The binder covers a mostly helical surface of a KorA-like protein from Pseudomonadota, where small polar side chains and exposed backbone lie beside a hydrophobic patch and several arginines. The binder itself is a helical miniprotein of 92 residues. However plausible they look, all structures and binding effects here are computed, not measured.

Target sequence: MTKRDFEAAVKRLQISERGIDMARRVLVGGEAQSLVATDYGVTLGAVTHQVSRVWRTYVDALEVPPDHERVSAVLPKDKAEIVRTWERDSRRNR

Starting binder: SSKEEAYELMEELEEKGEDRLEEIEEILKEEMGMSKKELNIFFEIYTKFAMAEEGPADYSPEDVLDEVKKYYGEDLEEFIKILKKVLELLEQ

Each trial makes substitutions in the template, the best binder so far. At the start, binder helix 2 lies against the target's Thr43 to His49 stretch, while helix 3 runs from target Gln33 to Trp55.

## Trial 1: Position 53

When Glu53→Ser is modeled, the complex is stabilized. The helix 3 glutamate only grazes target Arg91, and serine finds no lasting partner, while binder Glu11 loses its salt bridge to target Arg88. The contacts do not explain the gain. Ser53 enters the template.

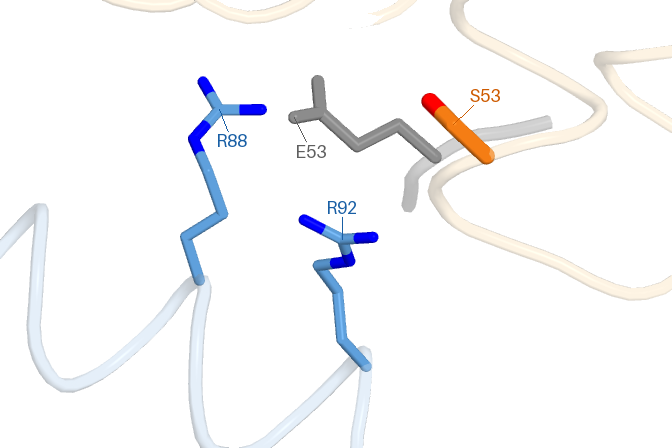
Glu53→Ser with target Arg88 and Arg92; the old side chain is gray, the new one orange and target residues blue. In every panel, a dashed line is a polar contact in that particular model; some don't hold up in repeat predictions, and the text doesn't count them.

## Trial 2: Positions 15 and 50

Glu15→Trp + Ala50→Gln favors predicted binding. Position 15 trades a hydrogen bond to target Thr85 for packing against Arg84. Alanine at 50 hardly reaches target Trp55, whereas the longer, polar glutamine packs and hydrogen-bonds with target Ser52. Either could be responsible, and both are carried forward.

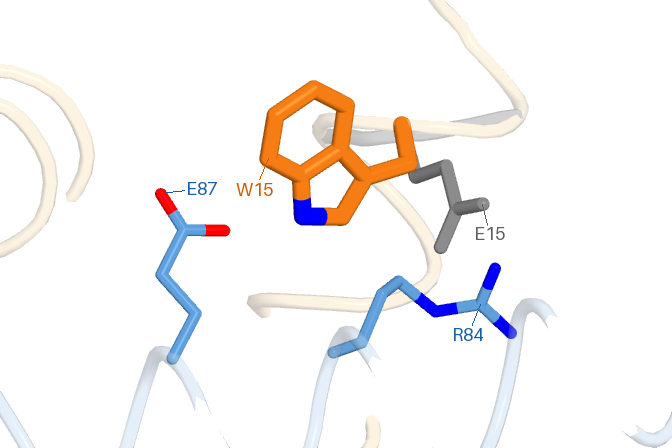
Glu15→Trp with target Arg84 and Glu87, the old binder overlaid on the new pose.

## Trial 3: Positions 12, 44, 50 and 62

If Glu12→Arg + Glu44→Lys + Gln50→Phe + Glu62→Ala is applied, binding is expected to go down. Phenylalanine lies against target Val51, Ser52 and Trp55 but cannot keep glutamine's hydrogen bond. Binder Lys44 loses the bond to target Gln33, and binder Ala62 the salt bridge to target Arg92. The added packing apparently fails to repay these polar losses.

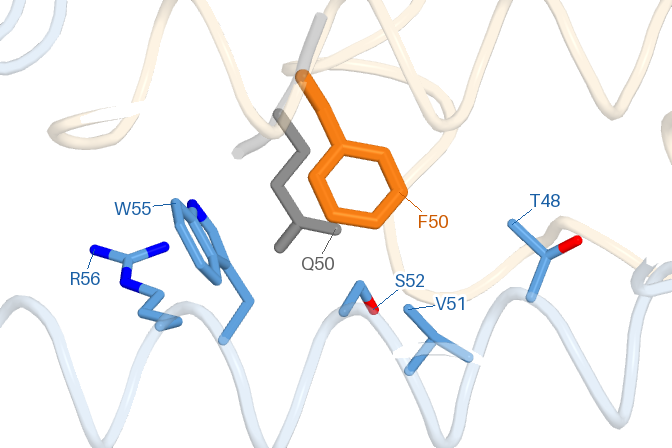
Gln50→Phe with target Val51, Ser52 and Trp55.

## Trial 4: Position 60

The Ser60→Glu variant has a predicted affinity similar to the template's. Neither side chain at this loop position engages the target steadily, and the template keeps serine.

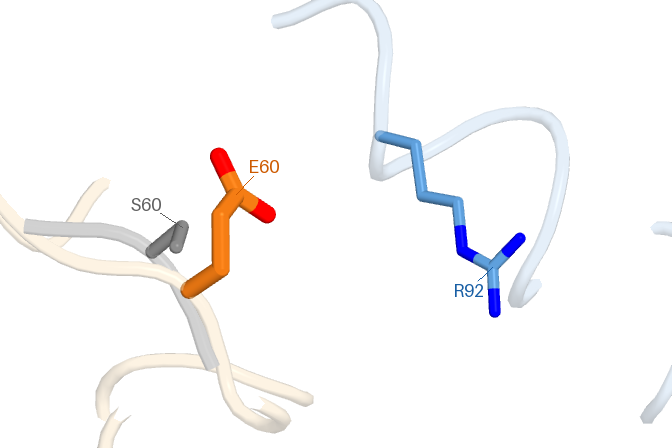
Ser60→Glu with target Arg92.

## Trial 5: Along helix 1

After Glu8→Tyr + Glu11→Tyr + Trp15→Asp + Lys16→Glu, the binder is predicted to match the template in affinity. Salt bridges to target Arg88 and Arg91 disappear, but target Arg92 now meets binder Tyr11 and pairs with binder Asp15. Helix 1 seems able to exchange one set of arginine contacts for another. The template is unchanged.

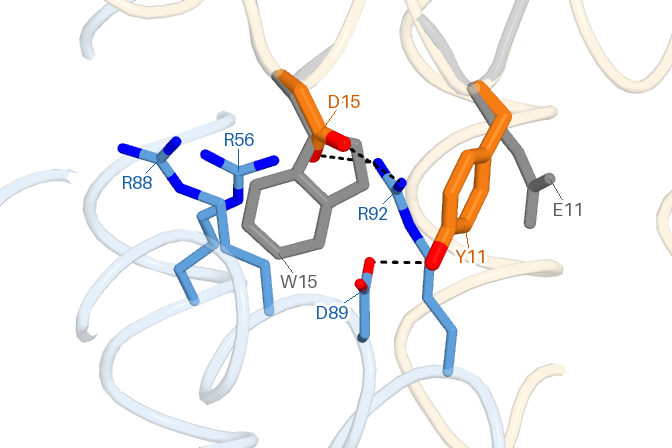
Trp15→Asp + Glu11→Tyr with target Arg88, Asp89 and Arg92, the old binder overlaid on the new pose.

## Trial 6: Positions 22 and 25

For the binder carrying Glu22→Trp + Glu25→Tyr, predicted association is strongly disfavored. In the template, these glutamates hydrogen-bond to target Thr43 and the Gly45 backbone, respectively. The variant cannot be placed reliably, so its contacts are unknown; bulky rings plausibly disrupt this close polar fit.

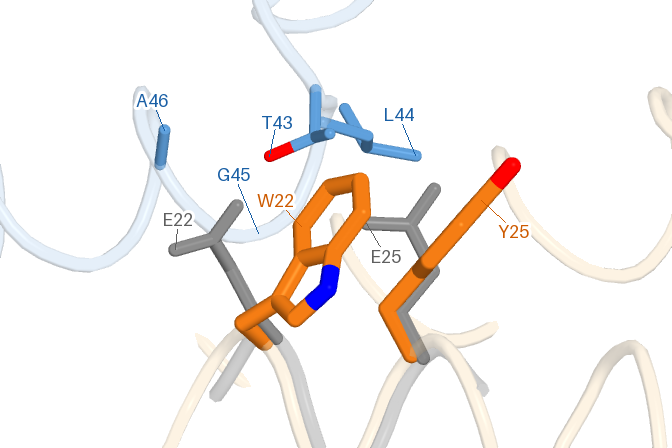
Glu22→Trp + Glu25→Tyr overlaid on the template's pose, with target Thr43 through Ala46.

## Trial 7: Positions 4, 14, 46 and 50

When Glu4→Gln + Glu14→Asp + Tyr46→Leu + Gln50→Arg is modeled, the complex is greatly destabilized. The first three substitutions give up, in order, salt bridges to target Arg88 and Arg92, a backbone hydrogen bond to target Arg56, and packing against target Thr48. Binder Arg50 loses the hydrogen bond to target Ser52 and brings positive charge near target Arg56. Any of these could contribute.

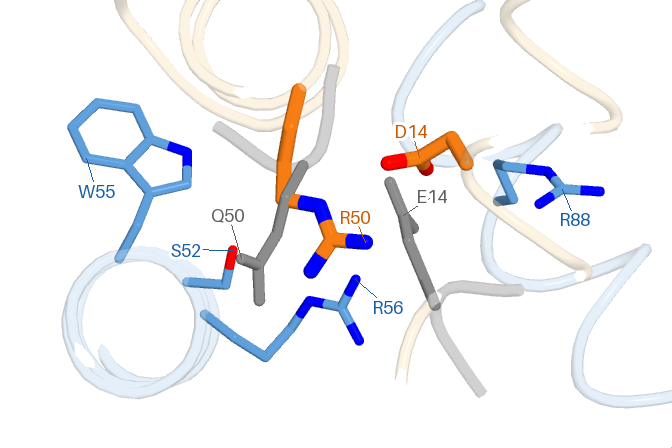
Gln50→Arg + Glu14→Asp with target Ser52, Trp55, Arg56 and Arg88.

## Trial 8: Four glutamates

Glu4→Met + Glu22→Asp + Glu54→Asp + Glu62→Asp disfavors predicted binding. Binder Asp22 still bonds to target Thr43 but no longer rests on Gly45 and Ala46. Positions 4, 54 and 62 all lose salt bridges to target arginines. Aspartate keeps glutamate's charge but is one carbon shorter, so reach may matter here.

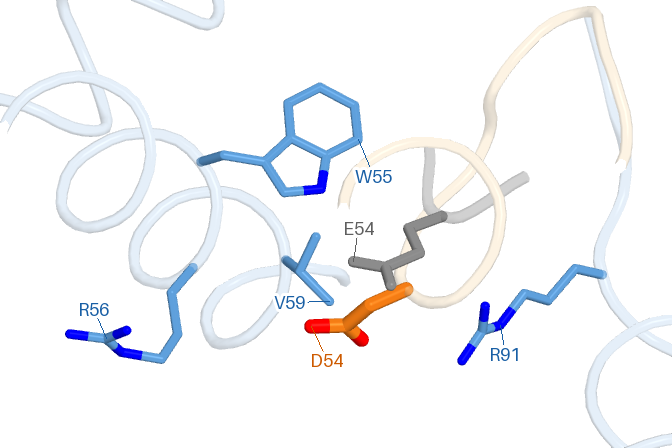
Glu54→Asp with target Trp55, Arg56, Val59 and Arg91.

## Trial 9: Position 51

If Met51→Arg is applied, binding is expected to stay flat. Both side chains lie against target Leu27 and Trp55, so arginine's long hydrocarbon stem probably stands in for methionine. The template retains Met51.

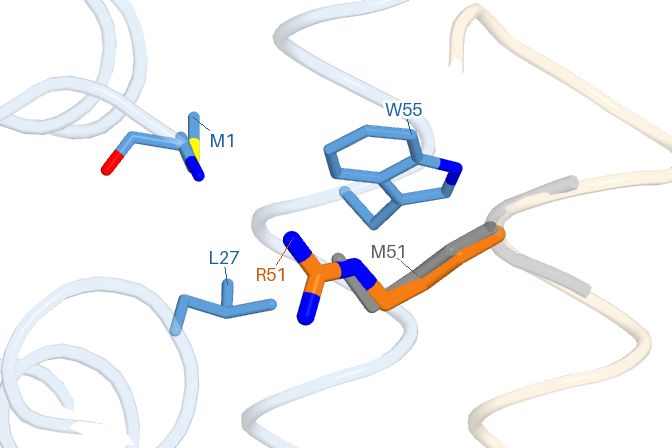
Met51→Arg with target Met1, Leu27 and Trp55.

## Trial 10: Positions 11, 25, 39 and 56

The Glu11→Trp + Glu25→Gly + Leu39→Phe + Pro56→Leu variant has far lower predicted affinity than the template. No trustworthy arrangement of the complex emerges. Glycine removes the carboxylate that bonds to the target Gly45 backbone, and leucine replaces a proline nestled against target Trp55, Tyr58 and Leu62. Both are reasonable suspects, but neither is isolated.

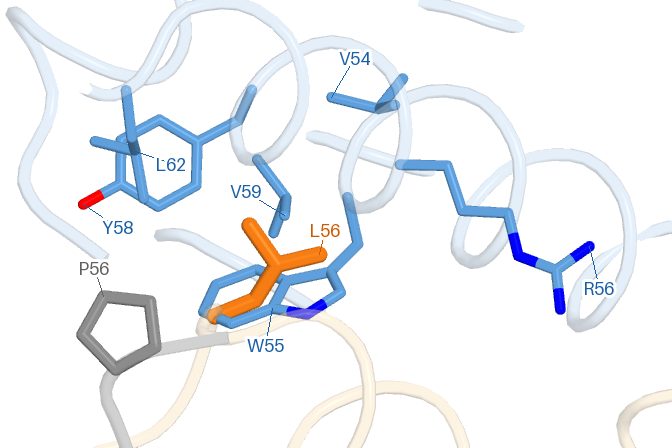
Pro56→Leu overlaid on the template's pose, with target Trp55, Tyr58 and Leu62.

## Trial 11: Positions 55 and 91

After Gly55→Phe + Glu91→Trp, the binder shows a predicted loss in affinity. Phenylalanine adds packing against target Trp55 and Leu62, but tryptophan forfeits a salt bridge to target Lys77, and helix 1 loses bridges to target Arg88. Those losses, or the loop's need for a flexible glycine, may outweigh the new packing.

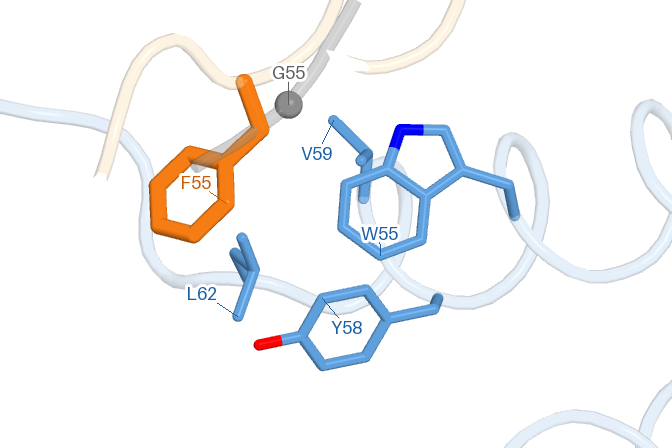
Gly55→Phe with target Trp55, Tyr58, Val59 and Leu62.

## Trial 12: Positions 15, 38, 40 and 51

For the binder carrying Trp15→Glu + Glu38→Lys + Asn40→Asp + Met51→Arg, predicted association is favored over the template. The restored Glu15 forms a salt bridge with target Arg84, though near the like charge of target Glu81. Position 38 stays off the interface, position 40 still touches target Ser34, and position 51 keeps its packing. Met51→Arg alone is neutral, so the gain probably involves the others. All four enter the template.

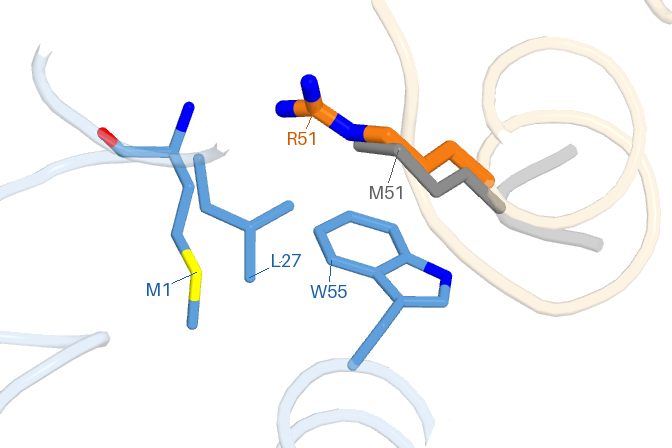
Met51→Arg with target Met1, Leu27 and Trp55.

## Trial 13: Position 44

When Glu44→Ser is modeled, the complex is destabilized. Glutamate lies against target Gln33 and accepts a hydrogen bond from its backbone, and serine appears too short for either role. This single substitution suggests that losing Glu44 also contributes in trial 3.

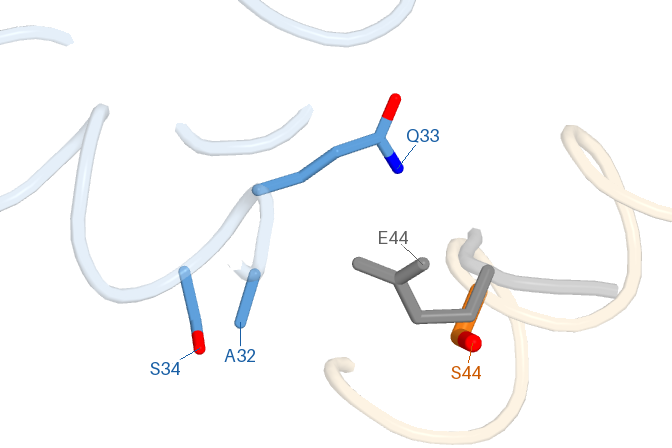
Glu44→Ser with target Ala32, Gln33 and Ser34.

## Trial 14: Positions 53 and 56

Ser53→Asp + Pro56→Ile strongly disfavors predicted binding. Aspartate gains a salt bridge to target Arg91, yet isoleucine leaves the target's Trp55, Tyr58 and Leu62 patch for Arg94. Proline's ring may shape the loop to fit that patch, although losing serine could also be costly.

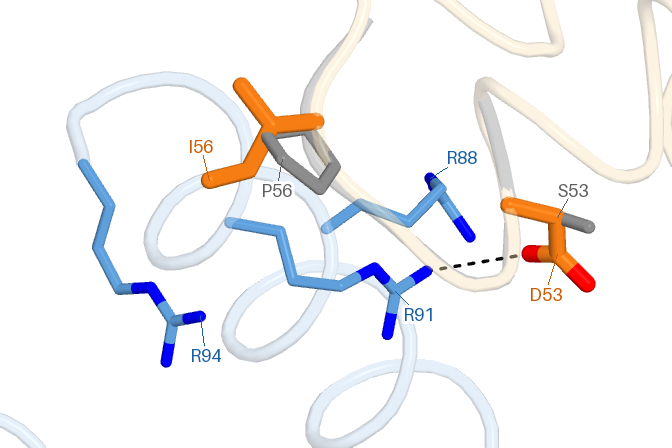
Pro56→Ile + Ser53→Asp with target Arg88, Arg91 and Arg94, the old binder overlaid on the new pose.

## Trial 15: Positions 4, 19, 40 and 44

If Glu4→Arg + Asp19→Asn + Asp40→Gln + Glu44→Arg is applied, binding is expected to fall sharply. The binder shifts, and positions 40 and 44 let go of target Ser34 and Gln33. Removing four acids while adding two positive charges probably also suits this arginine-rich surface poorly.

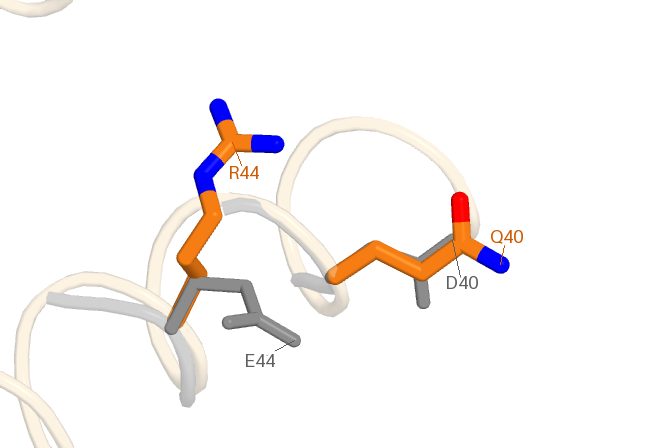
Glu44→Arg + Asp40→Gln, the old binder overlaid on the new pose, with no target residue close enough to draw.

## Trial 16: Helix 2 and position 51

The Leu21→Ile + Glu22→Asp + Glu25→Lys + Arg51→Ala variant has much lower predicted affinity. Its placement is too uncertain to assign contacts. In the template, Leu21 fits against target Gly45, Thr48 and His49, and binder Glu25 accepts hydrogen bonds from the target's Leu44 and Gly45 backbone. Lysine cannot accept these, and alanine at 51 is probably too small to cover target Leu27 and Trp55.

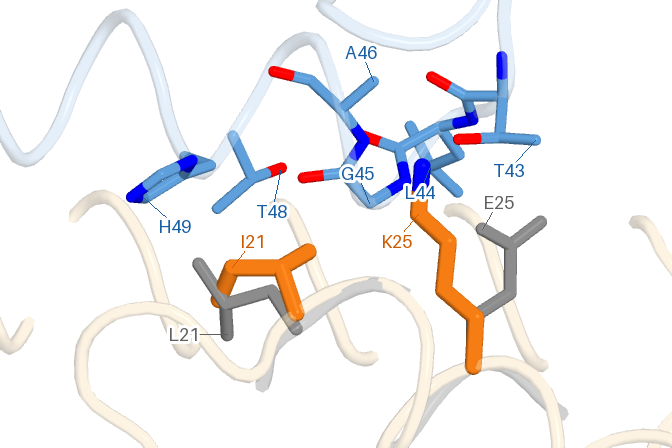
Glu25→Lys + Leu21→Ile overlaid on the template's pose, with target Leu44, Gly45, Thr48 and His49.

## Trial 17: Position 18

After Glu18→Ser, predicted affinity is on par with the template's. This loop position trades a salt bridge with target Arg56 for a hydrogen bond, and its backbone bonds to target His49. The exchange appears to balance, and the template keeps Glu18.

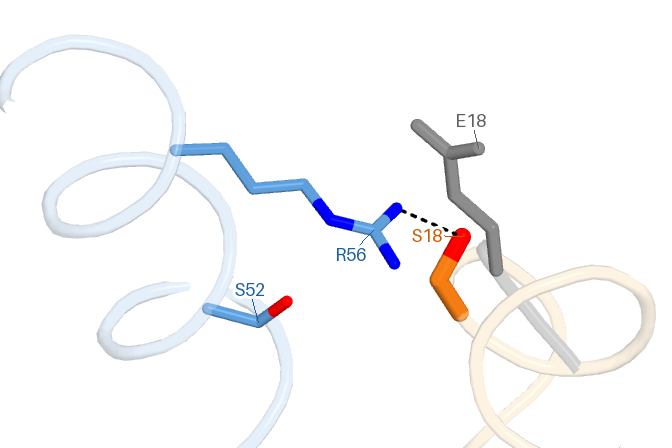
Glu18→Ser with target Ser52 and Arg56, the old binder overlaid on the new pose.

## Trial 18: Positions 11, 25, 40 and 43

For the binder carrying Glu11→Gln + Glu25→Gln + Asp40→Ser + Phe43→Trp, predicted association is heavily disfavored. Without a dependable model of this complex, only the old contacts offer clues. Binder Phe43 sits against target Leu44 and Thr48, where tryptophan may be too large, and neutral glutamine at 25 may hold the target backbone less well.

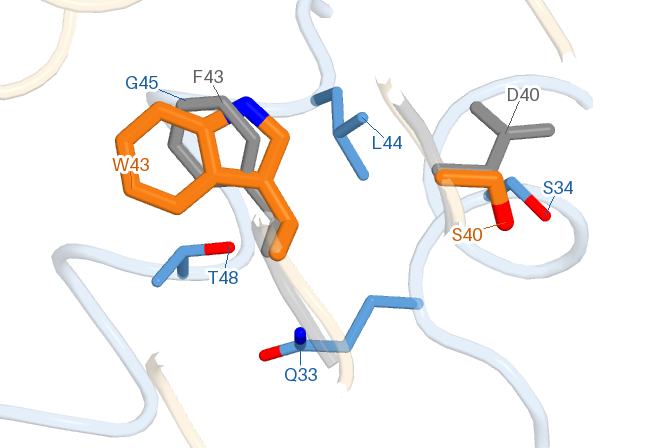
Phe43→Trp + Asp40→Ser overlaid on the template's pose, with target Gln33, Ser34, Leu44 and Thr48.

## Trial 19: Position 53

When Ser53→Gln is modeled, the complex is severely destabilized. Serine only brushes target Arg91 and glutamine has no steady partner, though binder Glu14 loses its backbone bond to target Arg56. Direct contacts hardly explain so large an effect. Since glutamate also fares worse than serine, a long side chain may be unwelcome here.

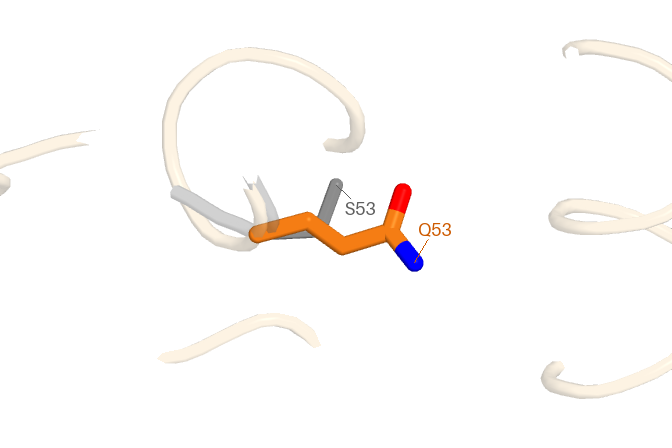
Ser53→Gln, with no target residue close enough to draw.

## What the target wants

The best design is the template from trial 12, predicted to bind far better than the start. It carries Glu38→Lys + Asn40→Asp + Ala50→Gln + Met51→Arg + Glu53→Ser.

Final binder: SSKEEAYELMEELEEKGEDRLEEIEEILKEEMGMSKKKLDIFFEIYTKFQRASEGPADYSPEDVLDEVKKYYGEDLEEFIKILKKVLELLEQ

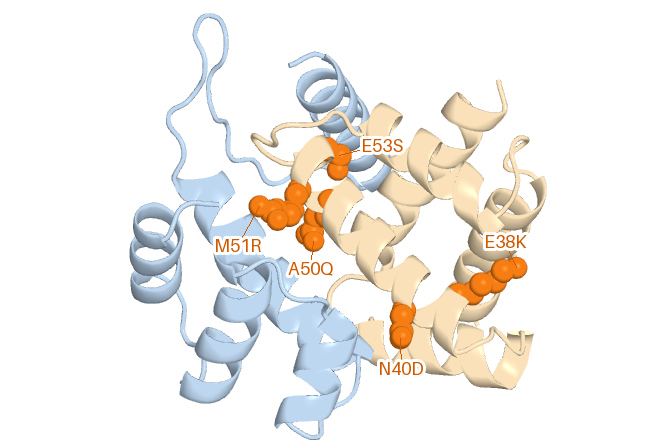
The final complex, with the target pale blue, the binder pale orange and side chains that differ from the start as orange spheres.

The predictions favor an acidic binder with well-placed hydrogen bonds. Single substitutions give the clearest support to binder Glu44, which reaches the target Gln33 backbone, and to a small serine at 53. Grouped substitutions point less directly to glutamates at 22 and 25 against target Thr43 to Gly45, glutamine at 50 against target Ser52, and glutamate at 54 against target Arg56.

For packing, the favored design keeps Leu21, Phe43 and Tyr46 around target Thr48, and covers target Trp55 with proline at 56 and a long side chain, methionine or arginine, at 51. Binder positions 18 and 60 and parts of helix 1 tolerate change. The predictions argue against shortening or reversing the key acids, lengthening residue 53, and trading polar contacts on helices 2 and 3 for aromatic bulk.